The target was a DUF3768 domain-containing protein from Alphaproteobacteria.

Target sequence: MTNDTAQRTEATRRLNEQARSNPGIACRANITIGFQSLSDADRIGALSQIIAFTDFTGENDPHGEQDFGAVYRLASGEWTQQRPQDDKQISETVFWKIDYYDNALEFGSDAPWDASKTTRVMTIMLASEY

Starting nanobody, numbered sequentially along the chain: QLQLQESGPGLVKPSETLSLTCTVSGGSVNSDYYAWSWIRQPPGKGLEWIGHIIVDELTKYNPSLENRVTISVDTSKNQFSLKLSSVTAADTAVYYCARSHLKRLDRGYFDYRGQGTLVTVSS

Structure prediction before any mutation:
């Protein structure tokens, strides 16, 4: 029981890693209006950090699914997944999340660890749109 | 281990402002991955969501209360607060502060909740 749960969680994590690393290929991408309003440089910078995202901790990812994260634009205009200690340096915050749907996209998936029964949708949005 | 503790007056007069503070220990209120929420339970009724605050002091409030509600954060004290103005007897309830991971917020799921504090509105 506990071992099966841990195996399912790890399988879910691996599928999420594939989806996040390959947006539009390993998941359906959902880009919000606010994120689309950013400049080309900002969208590319944020997406690059999302695709390469590894900043998971027990505190920010307590269930181990690696299905949510934040990336930041610094005052310099550079994007990072590393939250600066000084909040004043952050000029924009973008969230990414992966949601698990059945293949009909009507309800949540009963089996997020099973790629054959699950369609992943990755949403990229401004924190202000949350 | 994260802990949340409500504090504030247990008795508030009608038309005045209810003011509560939630002190967070074992974690930081300044977290990008969590929402900090106020909920309440009137006597004999179910839980009612009041509102939450997330990163960059972004707030959302229950539409039925939004004209009277302010939620704020004080990172220097590791606290977040509720102010509910113009209270009536209908605002008598047990008030809870709570935390949710942003991925699970819309399900009403809270991973930590305070013990609750009774606030009575009485003339």
């Amino acid at each position: 029981m506990t071992n099966d749960t841990a195996q399912r969680t790890e399988a879910t994590r691996r599928l999420n890693e594939q989806a996040r690393s390959n947006p539009g290929i390993a998941c359906r991408a959902n880009i919000t209006i606010g994120f689309q309003s950013l400049s080309d440089a900002d969208r590319i910078g944020a997406l690059s950090q999302i695709i390469a995202f590894t900043d998971f901790t027990g505190e920010n990812d307590p269930h181990g699914e690696q299905d949510f994260g934040a990336v930041y634009r610094l005052a310099s205009g550079e994007w990072t997944q590393q939250r600066p200690q000084d909040d004043k340096q952050i000029s924009e915050t973008v969230f990414w999340k992966i949601d698990y749907y059945d293949n009909a996209l009507e309800f949540g998936s009963d089996a997020p660890w099973d790629a054959s029964k699950t369609t992943r949708v990755m949403t990229i949005m401004l924190a202000s749109e949350y | 281990q994260l802990q949340l503790q409500e504090s504030g007056p247990g008795l508030v007069k009608p038309s005045e402002t209810l003011s509560l503070t939630c002190t967070v220990s074992g974690g930081s209120v300044n977290s990008d991955y969590y929402a900090w929420s106020w909920i309440r339970q009137p006597p004999g009724k179910g839980l009612e969501w009041i509102g939450h605050i997330i990163v960059d002091e972004l707030t959302k409030y229950n539409p039925s209360l939004e004209n009277r509600v302010t939620i704020s954060v004080d990172t220097s004290k590791n606290q977040f607060s509720l102010k509910l103005s113009s209270v009536t007897a209908a605002d008598t309830a047990v008030y809870y502060c709570a935390r949710s991971h942003l991925k699970r917020l819309d399900r009403g799921y809270f991973d930590y909740r305070g013990q609750g504090t009774l606030v009575t509105v009485s003339s």

Every structure and binding outcome described here was computed rather than measured.

## Variant 1: Y33N, D56N and L58Q

When Y33N, D56N and L58Q were made in the starting binder, predicted binding fell sharply. In CDR1, Tyr33 had rested against target Asn60, Phe68 and Gly69 and hydrogen-bonded to the Ala70 backbone. In CDR2, Asp56 had grazed target Thr93, and Leu58 had met target Ala127 and Ser128. The variant could not be placed reliably, and no single substitution could be blamed.

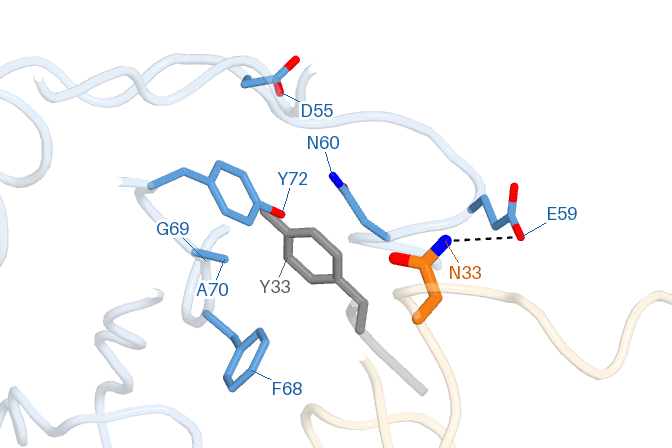
Y33N is shown near target Asn60, Phe68 and Ala70, with the old side chain gray, the new one orange and target residues blue. Throughout, dashed lines are the polar contacts of just the one model drawn; the discussion ignores those that don't recur across predictions.

## Variant 2: N30Q and Y33F

Together, N30Q and Y33F pushed predicted binding downward. Gln30 preserved the CDR1 hydrogen bond to target Asp87. Phe33 stayed against target Asn60, Phe68 and Gly69 but, lacking a hydroxyl, gave up the bond to the Ala70 backbone. Binder Ile54 and Leu58 also lost contact with target Tyr130 and Ser128, respectively, so the cause remained ambiguous.

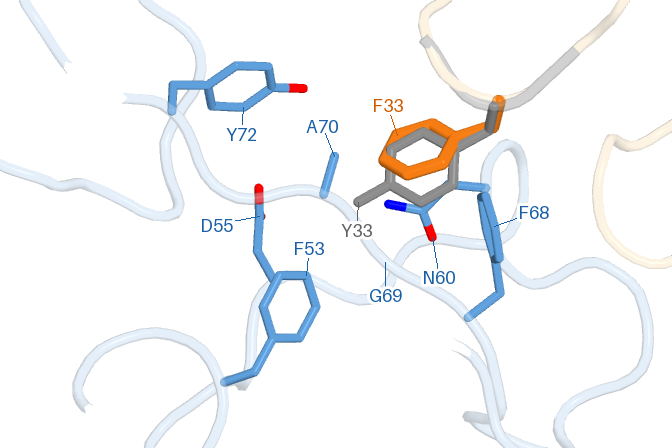
Y33F is shown beside target Asn60, Phe68, Gly69 and Ala70.

## Variant 3: D32W, Y33L and K103F

The combination of D32W, Y33L and K103F seemed to hurt predicted binding severely, and no dependable pose emerged. Binder Asp32 had formed a salt bridge with target Arg83 and a hydrogen bond with Tyr72, while Lys103 in CDR3 had paired with target Asp67 and Asp99. Replacing both charges with bulky rings while removing the ring at position 33 may have disturbed too much at once.

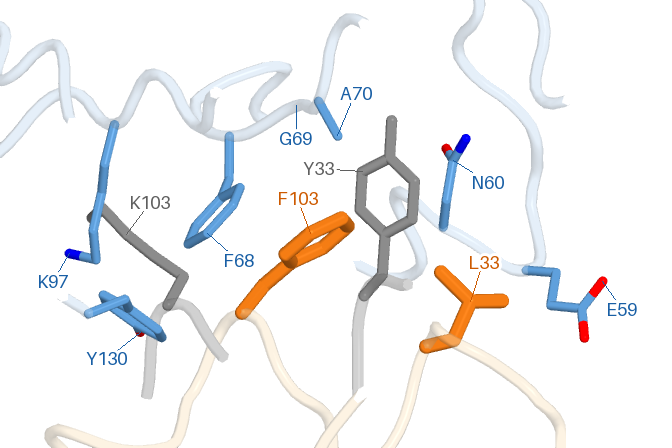
K103F and Y33L are shown with target Asn60, Phe68 and Lys97.

## Variant 4: S100A and K103S

Modelled next were S100A and K103S, which appeared to enhance binding and gave the new running best. Binder position 100 made no lasting target contact in either form. Ser103 still touched target Phe68 but surrendered the lysine's salt bridges, while binder Asp106 gained one with target Lys97, despite lying near Asp99. Removing a long, positive side chain beside Lys97 may have helped, although the two substitutions were not separated.

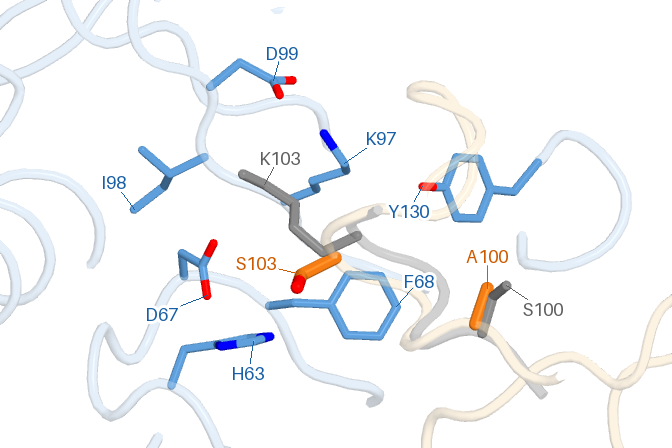
K103S and S100A are shown with target Asp67, Phe68, Lys97 and Asp99.

## Variant 5: L102F

In the L102F variant, the binder's predicted hold was far weaker than that of the running best. Leu102 in CDR3 had nestled among target Phe68, Phe95 and Tyr130, with its backbone hydrogen-bonded to Tyr130. No trustworthy complex was obtained, suggesting that this aromatic pocket could not accommodate a larger, rigid ring.

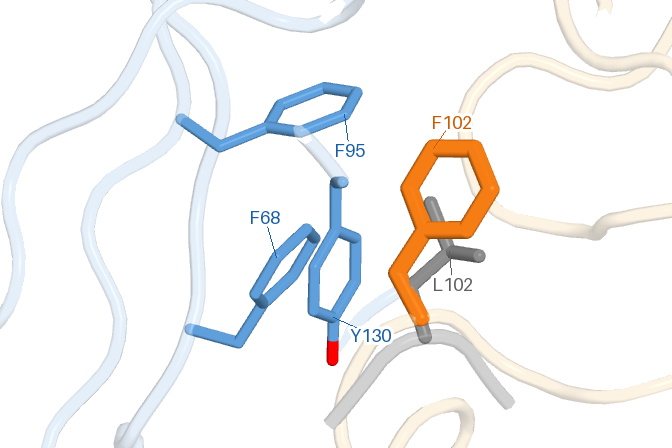
L102F is shown among target Phe68, Phe95 and Tyr130.

## Variant 6: K60M and R104Y

With K60M and R104Y, computed binding went down. In CDR2, Met60 exchanged the lysine's hydrogen bond to the target Tyr130 backbone for packing against Glu129 and Tyr130. In CDR3, Tyr104 stayed against target His63 but lost the arginine's salt bridges to Glu65 and Asp67. Binder Tyr33 also slipped off target Phe68 and Gly69. Any of these losses could have contributed.

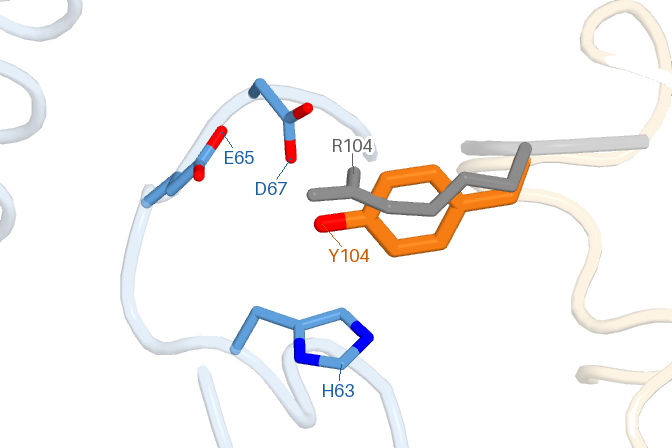
R104Y is shown beside target His63, Glu65 and Asp67.

## Variant 7: D56K and L105V

D56K and L105V moved predicted binding essentially nowhere and were not retained. Lys56 turned an encounter between like charges into a salt bridge with target Asp87, and Val105 in CDR3 touched target Tyr130 as leucine had. The bridge may have been worth little, as is common near solvent, or the smaller valine may have offset it.

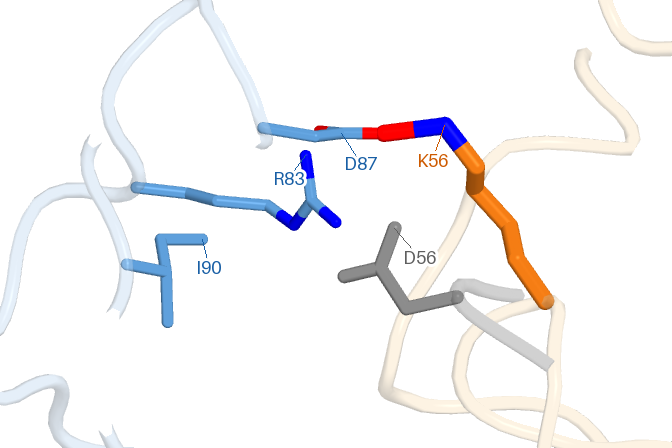
D56K is shown near target Arg83, Asp87 and Ile90.

## Variant 8: L58T, S103R and D106P

L58T, S103R and D106P together seemed to do great harm to modelled binding, leaving the pose uncertain. Proline removed the carboxylate that had paired with target Lys97 and may have distorted CDR3, while arginine returned a long, positive side chain to the same region. Threonine replaced the leucine beside target Ala127 and Ser128. Their separate effects were unresolved.

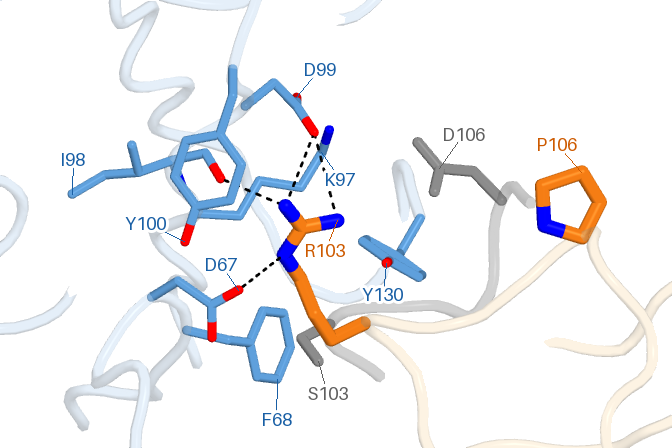
S103R and D106P are shown with target Phe68, Lys97 and Asp99.

## Variant 9: Y33E

Modelled alone, Y33E appeared to impair binding greatly. Binder Tyr33 had covered target Asn60, Phe68 and Gly69, whereas glutamate reached only Asn60. A flexible, charged side chain was probably a poor replacement for a broad ring on this surface, since burying a carboxylate without a partner is costly.

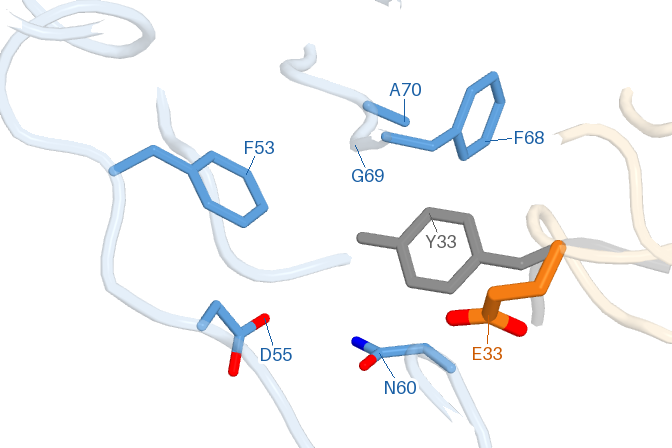
Y33E is shown near target Asp55, Asn60, Phe68 and Gly69.

## Variant 10: Y33F

With Y33F alone, the binder's predicted hold was about the same, and the running best kept its tyrosine. Phe33 lay against target Glu59 and Asn60, leaving Phe68 and Gly69, while hydrogen bonds to the target backbone were traded elsewhere. Set beside the glutamate result, this suggested that the ring mattered more than its hydroxyl or its exact contacts.

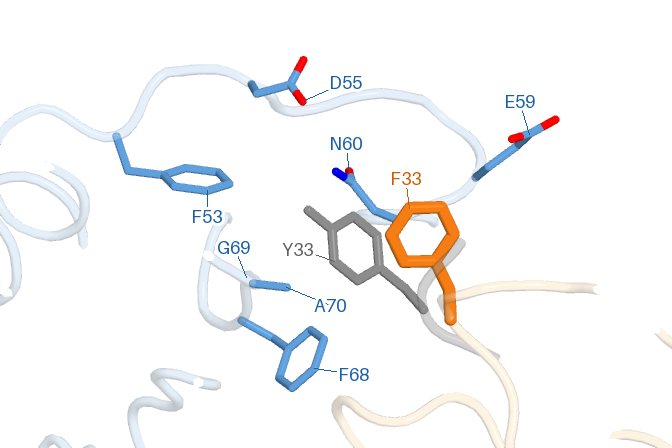
Y33F is shown with target Glu59, Asn60 and Phe68.

## Variant 11: R104Y

When R104Y was made by itself, predicted binding declined. Tyrosine again preserved the contact with target His63 and forfeited the salt bridges to Glu65 and Asp67. The substitution was thus unfavorable even without K60M, most plausibly because this acidic patch preferred a positive partner.

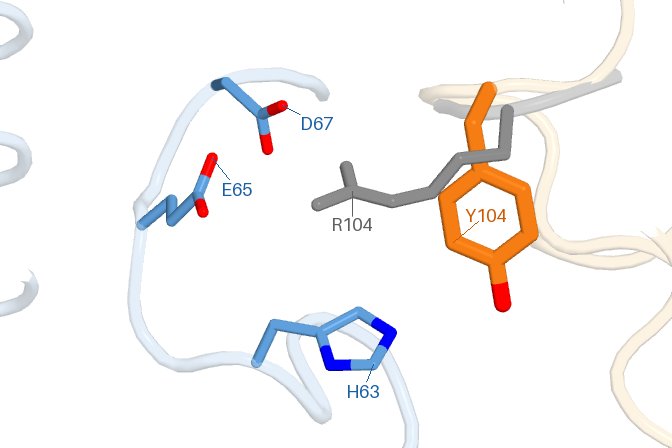
R104Y is shown with target His63, Glu65 and Asp67.

## Variant 12: D56Y, H101Q and R107L

D56Y, H101Q and R107L drove computed binding steeply downward. Binder Tyr56 leaned on target Asp87. In CDR3, His101 had bonded to the target Asn60 backbone and rested on Pro62, whereas glutamine bonded to His63 instead. Binder Leu107 lost the arginine's salt bridge to target Asp99 and found no steady replacement. The CDR3 losses offered a likely explanation, though neither was isolated.

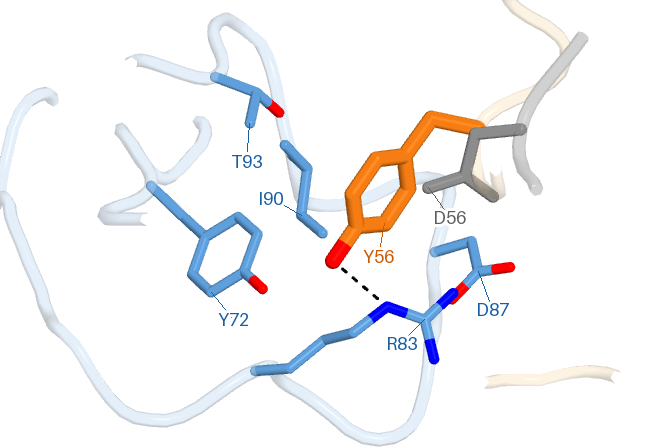
D56Y is shown near target Arg83, Asp87 and Thr93.

## Variant 13: S103M

The S103M substitution seemed to hurt predicted binding. Methionine reached target Asp67 and Lys97 as well as Phe68, which serine already touched, but binder Leu105 lost its contact with target Tyr130. Because methionine is uncharged, the result suggested that bulk itself was unwelcome at position 103, consistent with the variants carrying lysine, phenylalanine or arginine there.

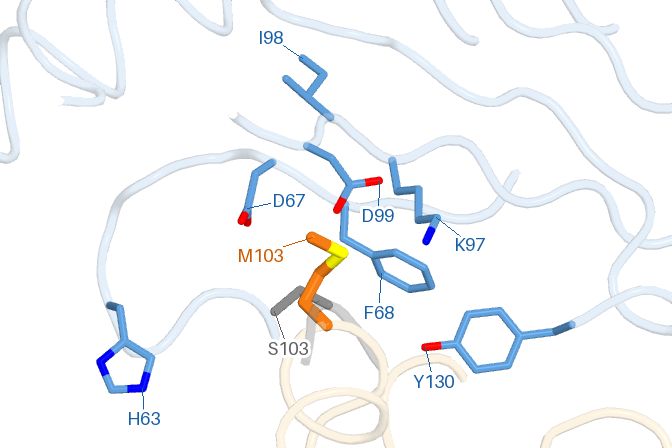
S103M is shown beside target Asp67, Phe68 and Lys97.

## Variant 14: S31N

The model of S31N indicated enhanced binding, and this variant became the running best. Ser31 in CDR1 had only brushed target Glu59, whereas asparagine formed a hydrogen bond with it, and binder Asp32 regained its packing against target Tyr72. The longer amide presumably spanned a gap that the hydroxyl could not.

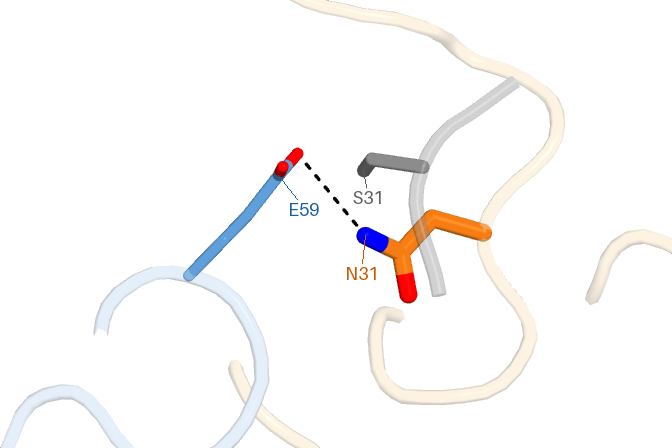
S31N is shown beside target Glu59.

## Variant 15: D56V, E57G and L58T

With D56V, E57G and L58T, the binder's predicted hold was stronger, and all three were retained. In the running best, Asp56 had made polar contacts with target Arg83 and Thr93; valine instead settled against hydrophobic Phe95 and Ala127. Binder Gly57 skimmed the target where glutamate had made no steady contact. Binder Thr58 left target Ala127 and Ser128 to lie against Tyr130 and hydrogen-bond to its backbone, which binder Lys60 released. Glycine's flexibility may have allowed this rearrangement, but the gain belonged to the set.

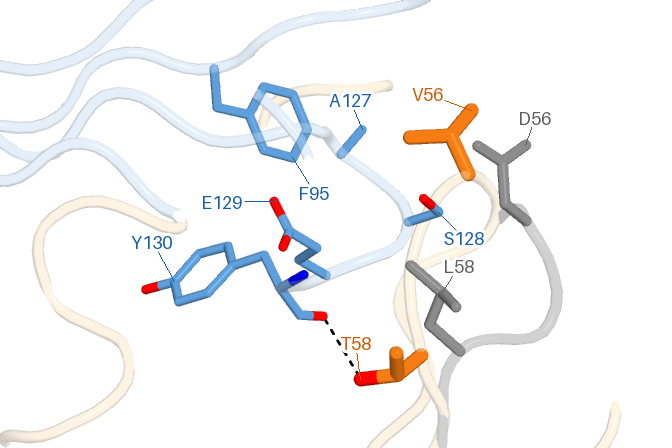
L58T and D56V are shown with target Phe95, Ala127 and Tyr130, with the old binder laid onto the new pose.

## What the predictions favored

The best design overall was variant 15, carrying S31N, D56V, E57G, L58T, S100A and K103S. Its interface was modelled with confidence, and its predicted binding far exceeded that of the starting nanobody.

Final sequence: QLQLQESGPGLVKPSETLSLTCTVSGGSVNNDYYAWSWIRQPPGKGLEWIGHIIVVGTTKYNPSLENRVTISVDTSKNQFSLKLSSVTAADTAVYYCARAHLSRLDRGYFDYRGQGTLVTVSS

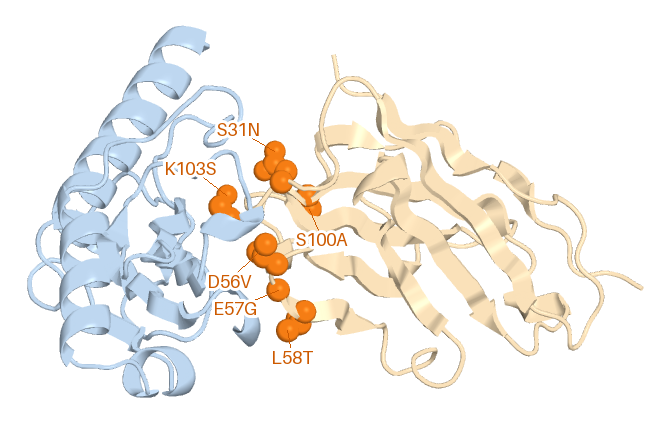
The final complex is shown with the target pale blue, the binder pale orange and side chains that differ from the start as orange spheres.

The predictions favored a binder with an aromatic ring at position 33 near target Asn60, leucine at 102 among target Phe68, Phe95 and Tyr130, and arginine at 104 beside target Glu65. A small residue was preferred at 103. Around this core, binder Asn31 added a hydrogen bond to target Glu59, while binder Asp32 and His101 kept polar contacts whose individual value was not tested. In CDR2, Val56, Gly57 and Thr58 were favored as a group, combining hydrophobic packing with bonds to the target's terminal backbone.

The substitutions to avoid, by the same predictions, were those that removed the ring at 33, enlarged 102 or 103, or neutralized 104. Additional contacts, even salt bridges, did not by themselves ensure better predicted binding.